The chemical problem on the chaperone NapD from Marinobacterium is how to cover a sheet that mixes greasy side chains with glutamates, next to an acidic, proline-rich loop. A binder has to bury the nonpolar patches without stranding the charges. Every structure and binding outcome here comes from a model, and none has been measured.

Target: MDERLHIASLIVYLRTRHLAGFRRWVTGFGNLEIAMESPEGKLVLVAELPSHGAINALLEQLQERPGVLNAVLVYHEELDASRCEEPLPQPATATDVVRIAGES

Starting binder: SELEERIRRLKEKSERTMARINDMSYSRLRKVLRSMRRELREIRRKLNGSESERELFAEAERLIRRIQIVFRTLRIFR

Modelled complex:
Amino acid sequence: MDERLHIASLIVYLRTRHLAGFRRWVTGFGNLEIAMESPEGKLVLVAELPSHGAINALLEQLQERPGVLNAVLVYHEELDASRCEEPLPQPATATDVVRIAGES
Amino acid sequence: SELEERIRRLKEKSERTMARINDMSYSRLRKVLRSMRRELREIRRKLNGSESERELFAEAERLIRRIQIVFRTLRIFR
Repeated sequence: MDERLHIASLIVYLRTRHLAGFRRWVTGFGNLEIAMESPEGKLVLVAELPSHGAINALLEQLQERPGVLNAVLVYHEELDASRCEEPLPQPATATDVVRIAGES
Repeated sequence: SELEERIRRLKEKSERTMARINDMSYSRLRKVLRSMRRELREIRRKLNGSESERELFAEAERLIRRIQIVFRTLRIFR
């Protein structure tokens, strides 16, 4: 199981008559959700994916969906101990080696 | 444990926030997010515990990171 996650936000512009079908299609992913909708068909999607390549593949699939006018990546973050605000050498449960020395 | 209860409450708050995010004002969301990130940091400093605490913390952190990225996106969206 990969400990690293890529979290991305995307904006999708969609013709509103396709919204019901789009929502249904999104539920098929399990790792993709619609966080925001506007009445004009502007949507914010959030995805958790295993790689940068998976994000690119998602964008291609979105752009191919019926009624999608545009899909753009807005933000991309990688969740990783080395990239946290406090760069911890390991998760706190990893036998208390470095973390005890530095943070207790 | 007391720490586990704090993590559970934080996770529940995060879930409610995400469920309501479409209806929250920008300034309200900012304040809630700041509070959750502060609590997350404080809990992280105290994580010395069991595998269950670590797993629960990771779940809460994932949720809060998702809220954060939506929040940043709203600056462009709205």

The binder lays its third helix across the sheet, with Ile69, Thr73 and Phe77 on the largely nonpolar part and Arg66 between the target's Glu33 and Glu48. Each mutant is built on, and compared with, the best so far, which I call the working design.

N48S leaves predicted binding about the same and is not kept. The pose shifts, but neither asparagine nor serine in this binder loop makes steady contact with the target.

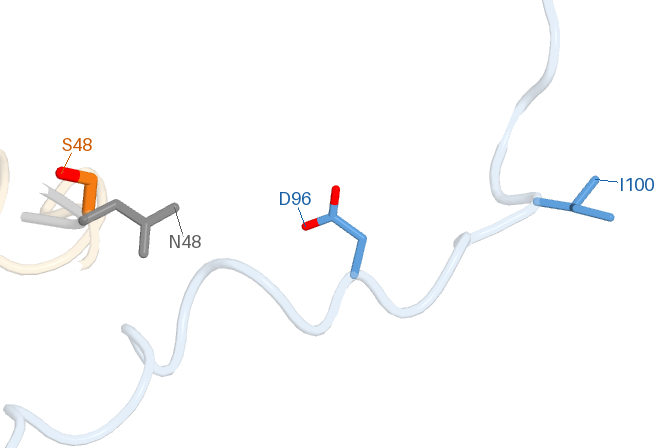
N48S near target Asp96 and Ile100, with the old side chain gray, the new one orange and target residues blue. Dashes in these pictures mark polar contacts in a single prediction; the text follows the consensus of the predictions, so the two can differ.

R72K is predicted to strengthen binding and becomes the working design. Both side chains lie against target Tyr75, but lysine adds a salt bridge to Glu77, perhaps because its shorter reach suits the spacing. The binder also shifts, bringing its Tyr26, Arg30 and Leu33 onto the target loop from Leu88 to Pro91.

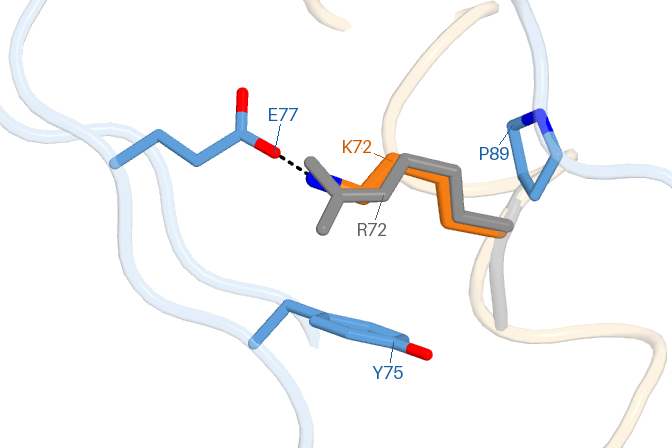
R72K with target Tyr75, Glu77 and Pro89.

With M18F, F57Y and Q68R, predicted affinity holds level, so the working design stays. Binder Phe18 reaches target Glu33, Ala35 and Val46, while position 57 remains out of contact. Arg68 trades glutamine's contacts with target Arg83 and Leu88 for a salt bridge to Glu77. The newly acquired loop contacts disappear, so gains and losses may cancel.

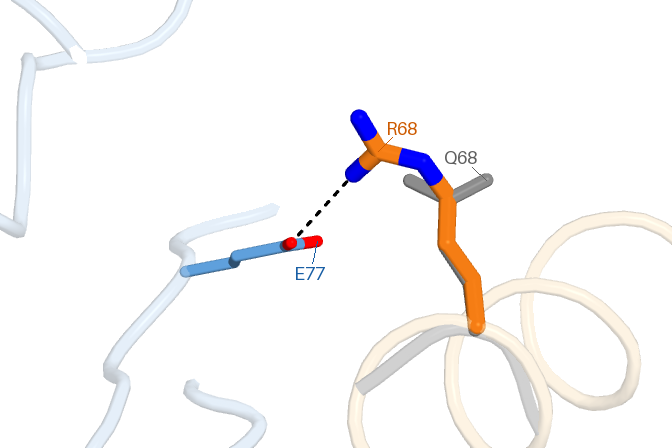
Q68R with target Glu77.

M18Y, N22M and R41K together score below the working design and are dropped. Binder Tyr18 gains a hydrogen bond to target Glu33, but methionine at 22 cannot donate asparagine's hydrogen bond to the Glu37 backbone, and Lys41 loses arginine's salt bridge to Glu85. Either loss could be responsible.

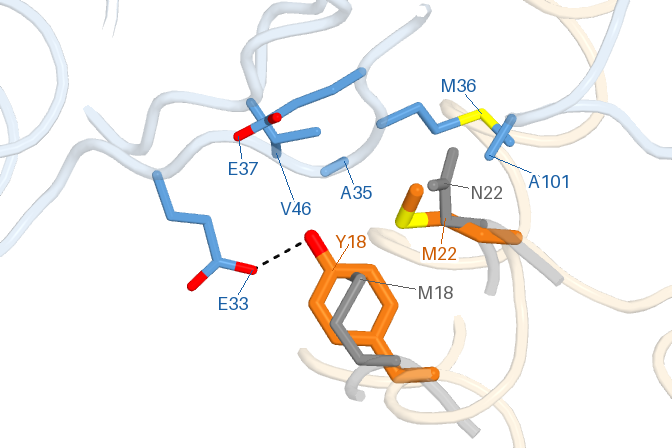
N22M and M18Y with target Glu33, Met36 and Glu37.

R30S with R44F is predicted to destabilize the complex and is set aside. In the binder's second helix, Phe44 finds target Pro87, but serine at 30 gives up the hydrogen bond to Gln90. Contacts with target Leu88 and Pro91 also go, which the new ring apparently cannot offset.

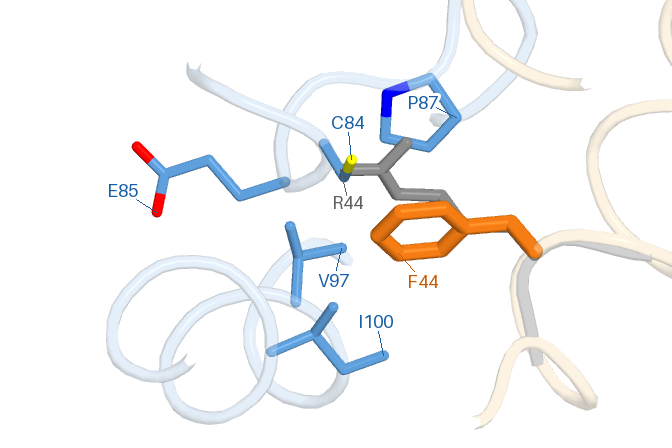
R44F with target Cys84, Glu85 and Pro87.

For V70A, K72R and R78K, predicted binding is weaker, and none is kept. Valine at binder position 70 rests on target Ala35 and Met36, whereas the smaller alanine only grazes the sheet. Restoring Arg72 removes its position's salt bridge to target Glu77, consistent with the earlier result. Position 78 is marginal either way.

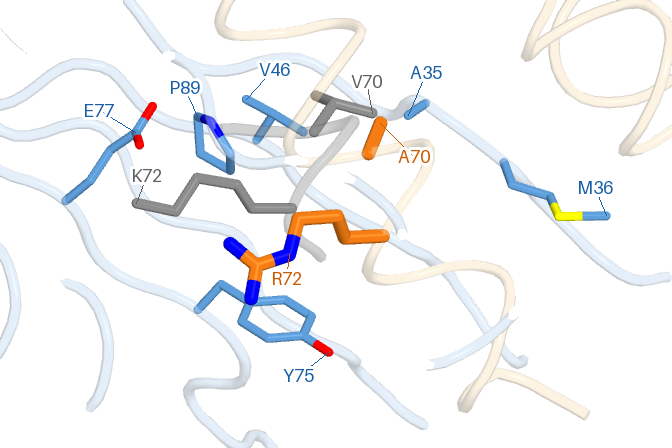
K72R and V70A with target Ala35, Met36, Tyr75 and Glu77.

Predicted affinity falls sharply with R37I, R62A and F77W, which are discarded. Binder Ile37 exchanges hydrogen bonds to the target loop's backbone for contact with Pro89 and Pro91. Ala62 loses the salt bridge to target Glu48 and the packing against Leu5 and Leu79. Trp77 retains phenylalanine's partners and adds target Ser38, though its bulk may fit poorly. The cost cannot be assigned to one mutation.

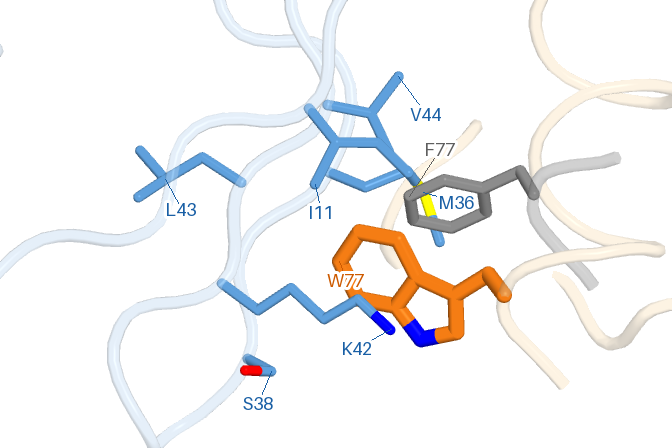
F77W with target Ile11, Ser38, Lys42 and Val44.

N22Q, I67V and Q68R are predicted to stabilize the complex, and all are carried forward. Binder Gln22 preserves the contact with target Met36 and the hydrogen bond to the Glu37 backbone, position 67 stays off the interface, and Arg68 again pairs with Glu77. That pairing appeared earlier without a net gain, so the contacts do not fully explain this result. The loop contacts of binder Tyr26, Arg30 and Leu33 vanish, suggesting they are dispensable.

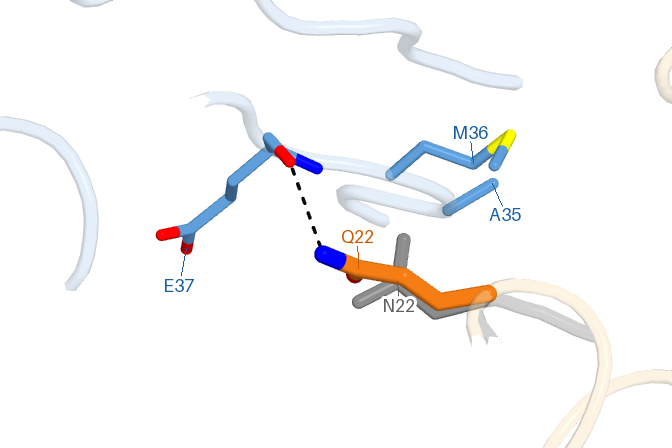
N22Q with target Ala35, Met36 and Glu37.

R44K, K72A and T73L score far below the working design and are rejected, with the model unable to place the binder reliably. Binder position 44 had no steady contact to lose, but Lys72 covered target Tyr75, and Thr73 hydrogen-bonded to Ser9 while nestling among Ile11, Val44 and Val74. Leucine is larger and has no hydroxyl, making it a plausible culprit, although alanine at 72 may matter too.

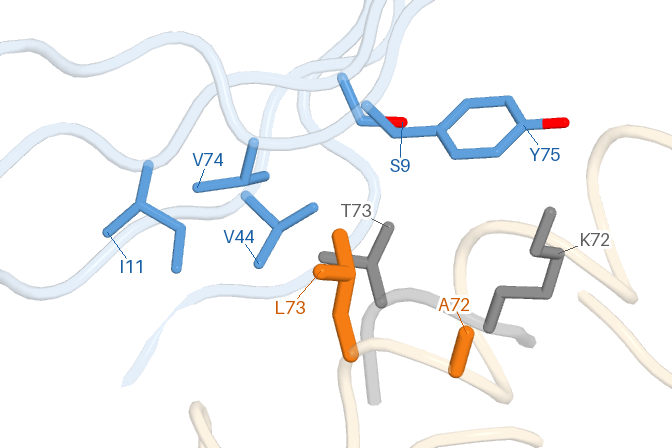
T73L and K72A with target Ser9, Ile11, Val44, Val74 and Tyr75.

Predicted binding is stronger with E61M, R66K and L74I, giving a new working design. Binder Met61 removes a negative charge near an acidic region and extends its contact from target Leu79 to Cys84. Lys66 keeps the salt bridges to target Glu33 and Glu48 and adds contact with Ile7, while Ile74 sits on Met36 as leucine did. Binder Phe57 now reaches target Cys84 as well. The credit belongs to the set.

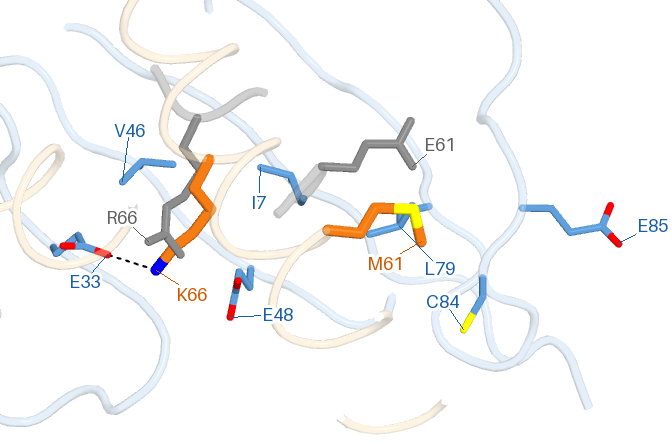
R66K and E61M with target Ile7, Glu33, Glu48, Leu79 and Cys84.

R44K plus M61R makes no real difference to predicted affinity and is not adopted. Binder Arg61 hydrogen-bonds to the target backbone at Asp80 and from Arg83 to Glu85, but leaves Leu79, and position 44 only brushes the loop. Exposed hydrogen bonds compete with water, which may be why they buy so little.

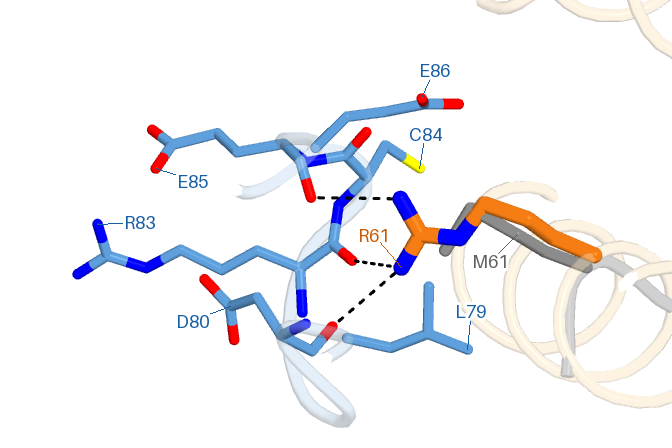
M61R with target Leu79, Asp80, Arg83, Cys84 and Glu85.

I21L and L47A are predicted to weaken binding, so both are left behind. Binder position 21 still touches target Ala35, and position 47 loses only a glancing contact with Cys84. The pose moves, however, and binder Gln22, Phe57 and Lys66 each lose some packing. These side chains may help position the helices.

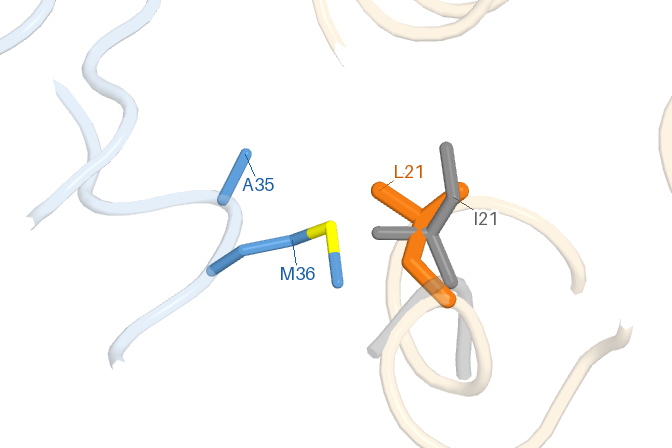
I21L with target Ala35 and Met36.

K66E alone makes predicted affinity drop steeply and is rejected. Lysine here bridges target Glu33 and Glu48 while its hydrocarbon stem lies over Ile7 and Val46. Glutamate gives up those contacts and puts a negative charge beside Glu33, so attraction most likely turns into repulsion.

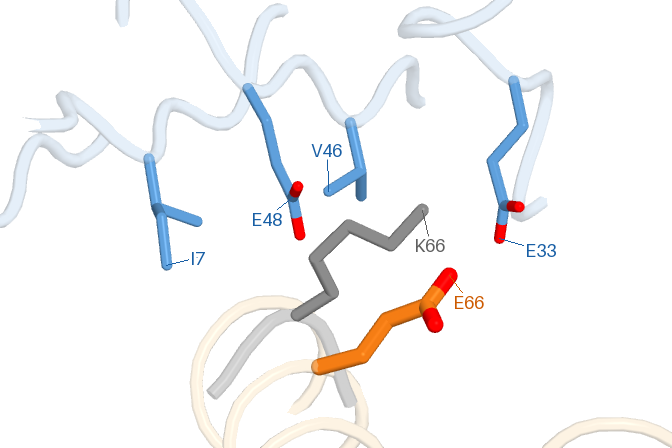
K66E with target Ile7, Glu33, Val46 and Glu48.

With Q22D, F57V and R75V, predicted binding is much weaker, and the working design stands. Binder Asp22 still meets target Met36 but, like methionine earlier, has no side-chain donor for the Glu37 backbone, and it brings acid near acid. Val57 keeps contact with target Cys84 using a smaller surface, and position 75 stays clear. I suspect Asp22, though it is not isolated.

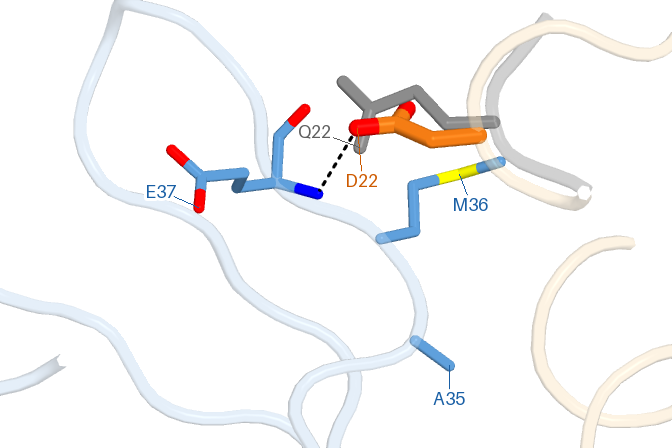
Q22D with target Ala35, Met36 and Glu37.

F57L by itself scores below the working design and is not retained. Leucine still touches target Cys84, and binder Gln22 loses its packing against Glu37. The contacts explain little here, but the aromatic ring may fill this space or support the helix bundle better.

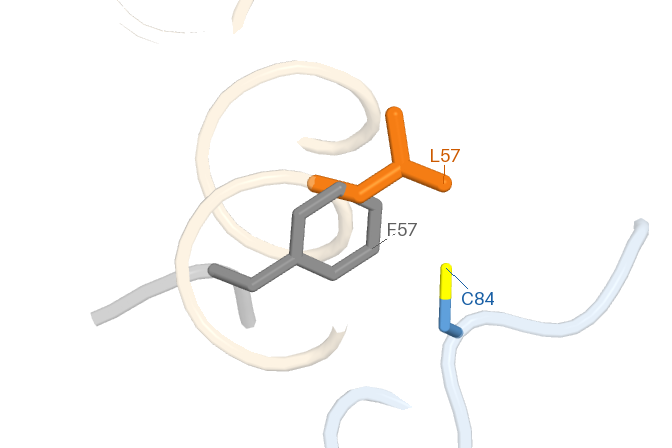
F57L with target Cys84.

Predicted affinity rises with R37L and R75P, and both are kept. Arginine at binder position 37 no longer has a steady partner, whereas leucine settles against target Pro89 and Pro91, a natural nonpolar match. Pro75 makes no steady contact, but binder Arg41, Arg68 and Val70 gain target Leu88, Pro89 and Met36, respectively. Ile37 reached the same prolines in a much poorer mutant, with different companion mutations and while displacing arginine's hydrogen bonds, so that contact alone guarantees nothing.

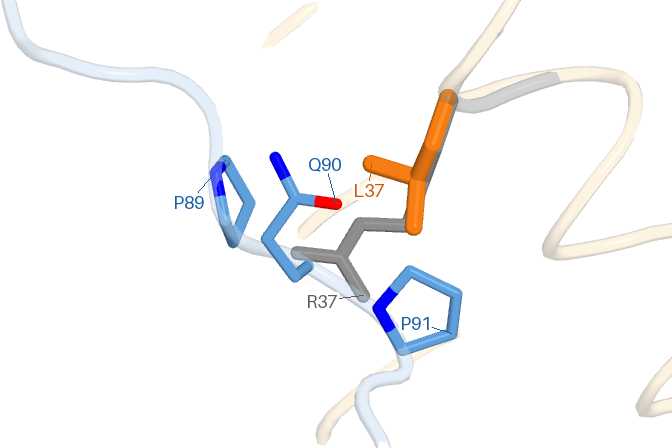
R37L with target Pro89, Gln90 and Pro91.

This is the best design overall. It carries N22Q, R37L, E61M, R66K, I67V, Q68R, R72K, L74I and R75P, and it scores far above the start with a confidently predicted interface.

Final binder: SELEERIRRLKEKSERTMARIQDMSYSRLRKVLRSMLRELREIRRKLNGSESERELFAEAMRLIRKVRIVFKTIPIFR

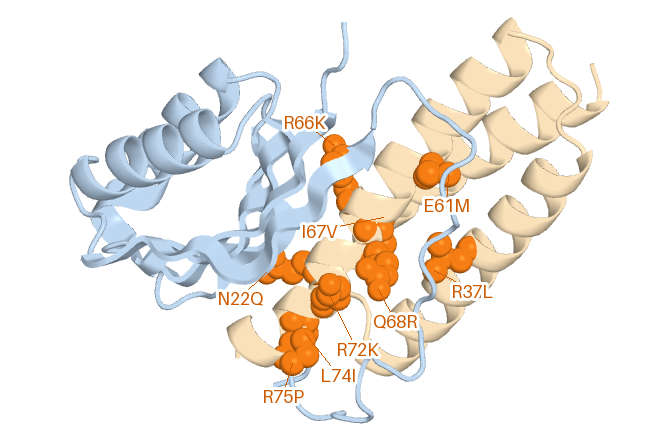
The whole final complex, with the target pale blue, the binder pale orange and side chains that differ from the start as orange spheres.

The predictions favor a helix with a snug, mostly nonpolar center. Binder Ile69, Val70, Ile74, Ile76 and Phe77 cover the sheet around target Ile7, Ile11, Met36, Val44 and Tyr75, and Thr73 supplies a hydroxyl for Ser9. Positive side chains belong around that center, with binder Arg62 and Lys66 facing the target's Glu33/Glu48 patch, and Arg65, Arg68 and Lys72 facing Glu77. The clearest single-mutation evidence supports lysine over arginine at 72, a positive over a negative charge at 66, and phenylalanine over leucine at 57.

Evidence from combined mutations also favors an amide at binder position 22 for the target's Glu37 backbone and leucine at 37 against the loop prolines. Avoid acids at 66 and probably 22, be wary of shrinking 62, 70 or 72 or enlarging 73 or 77, and do not expect extra hydrogen bonds to the target loop to raise predicted affinity on their own.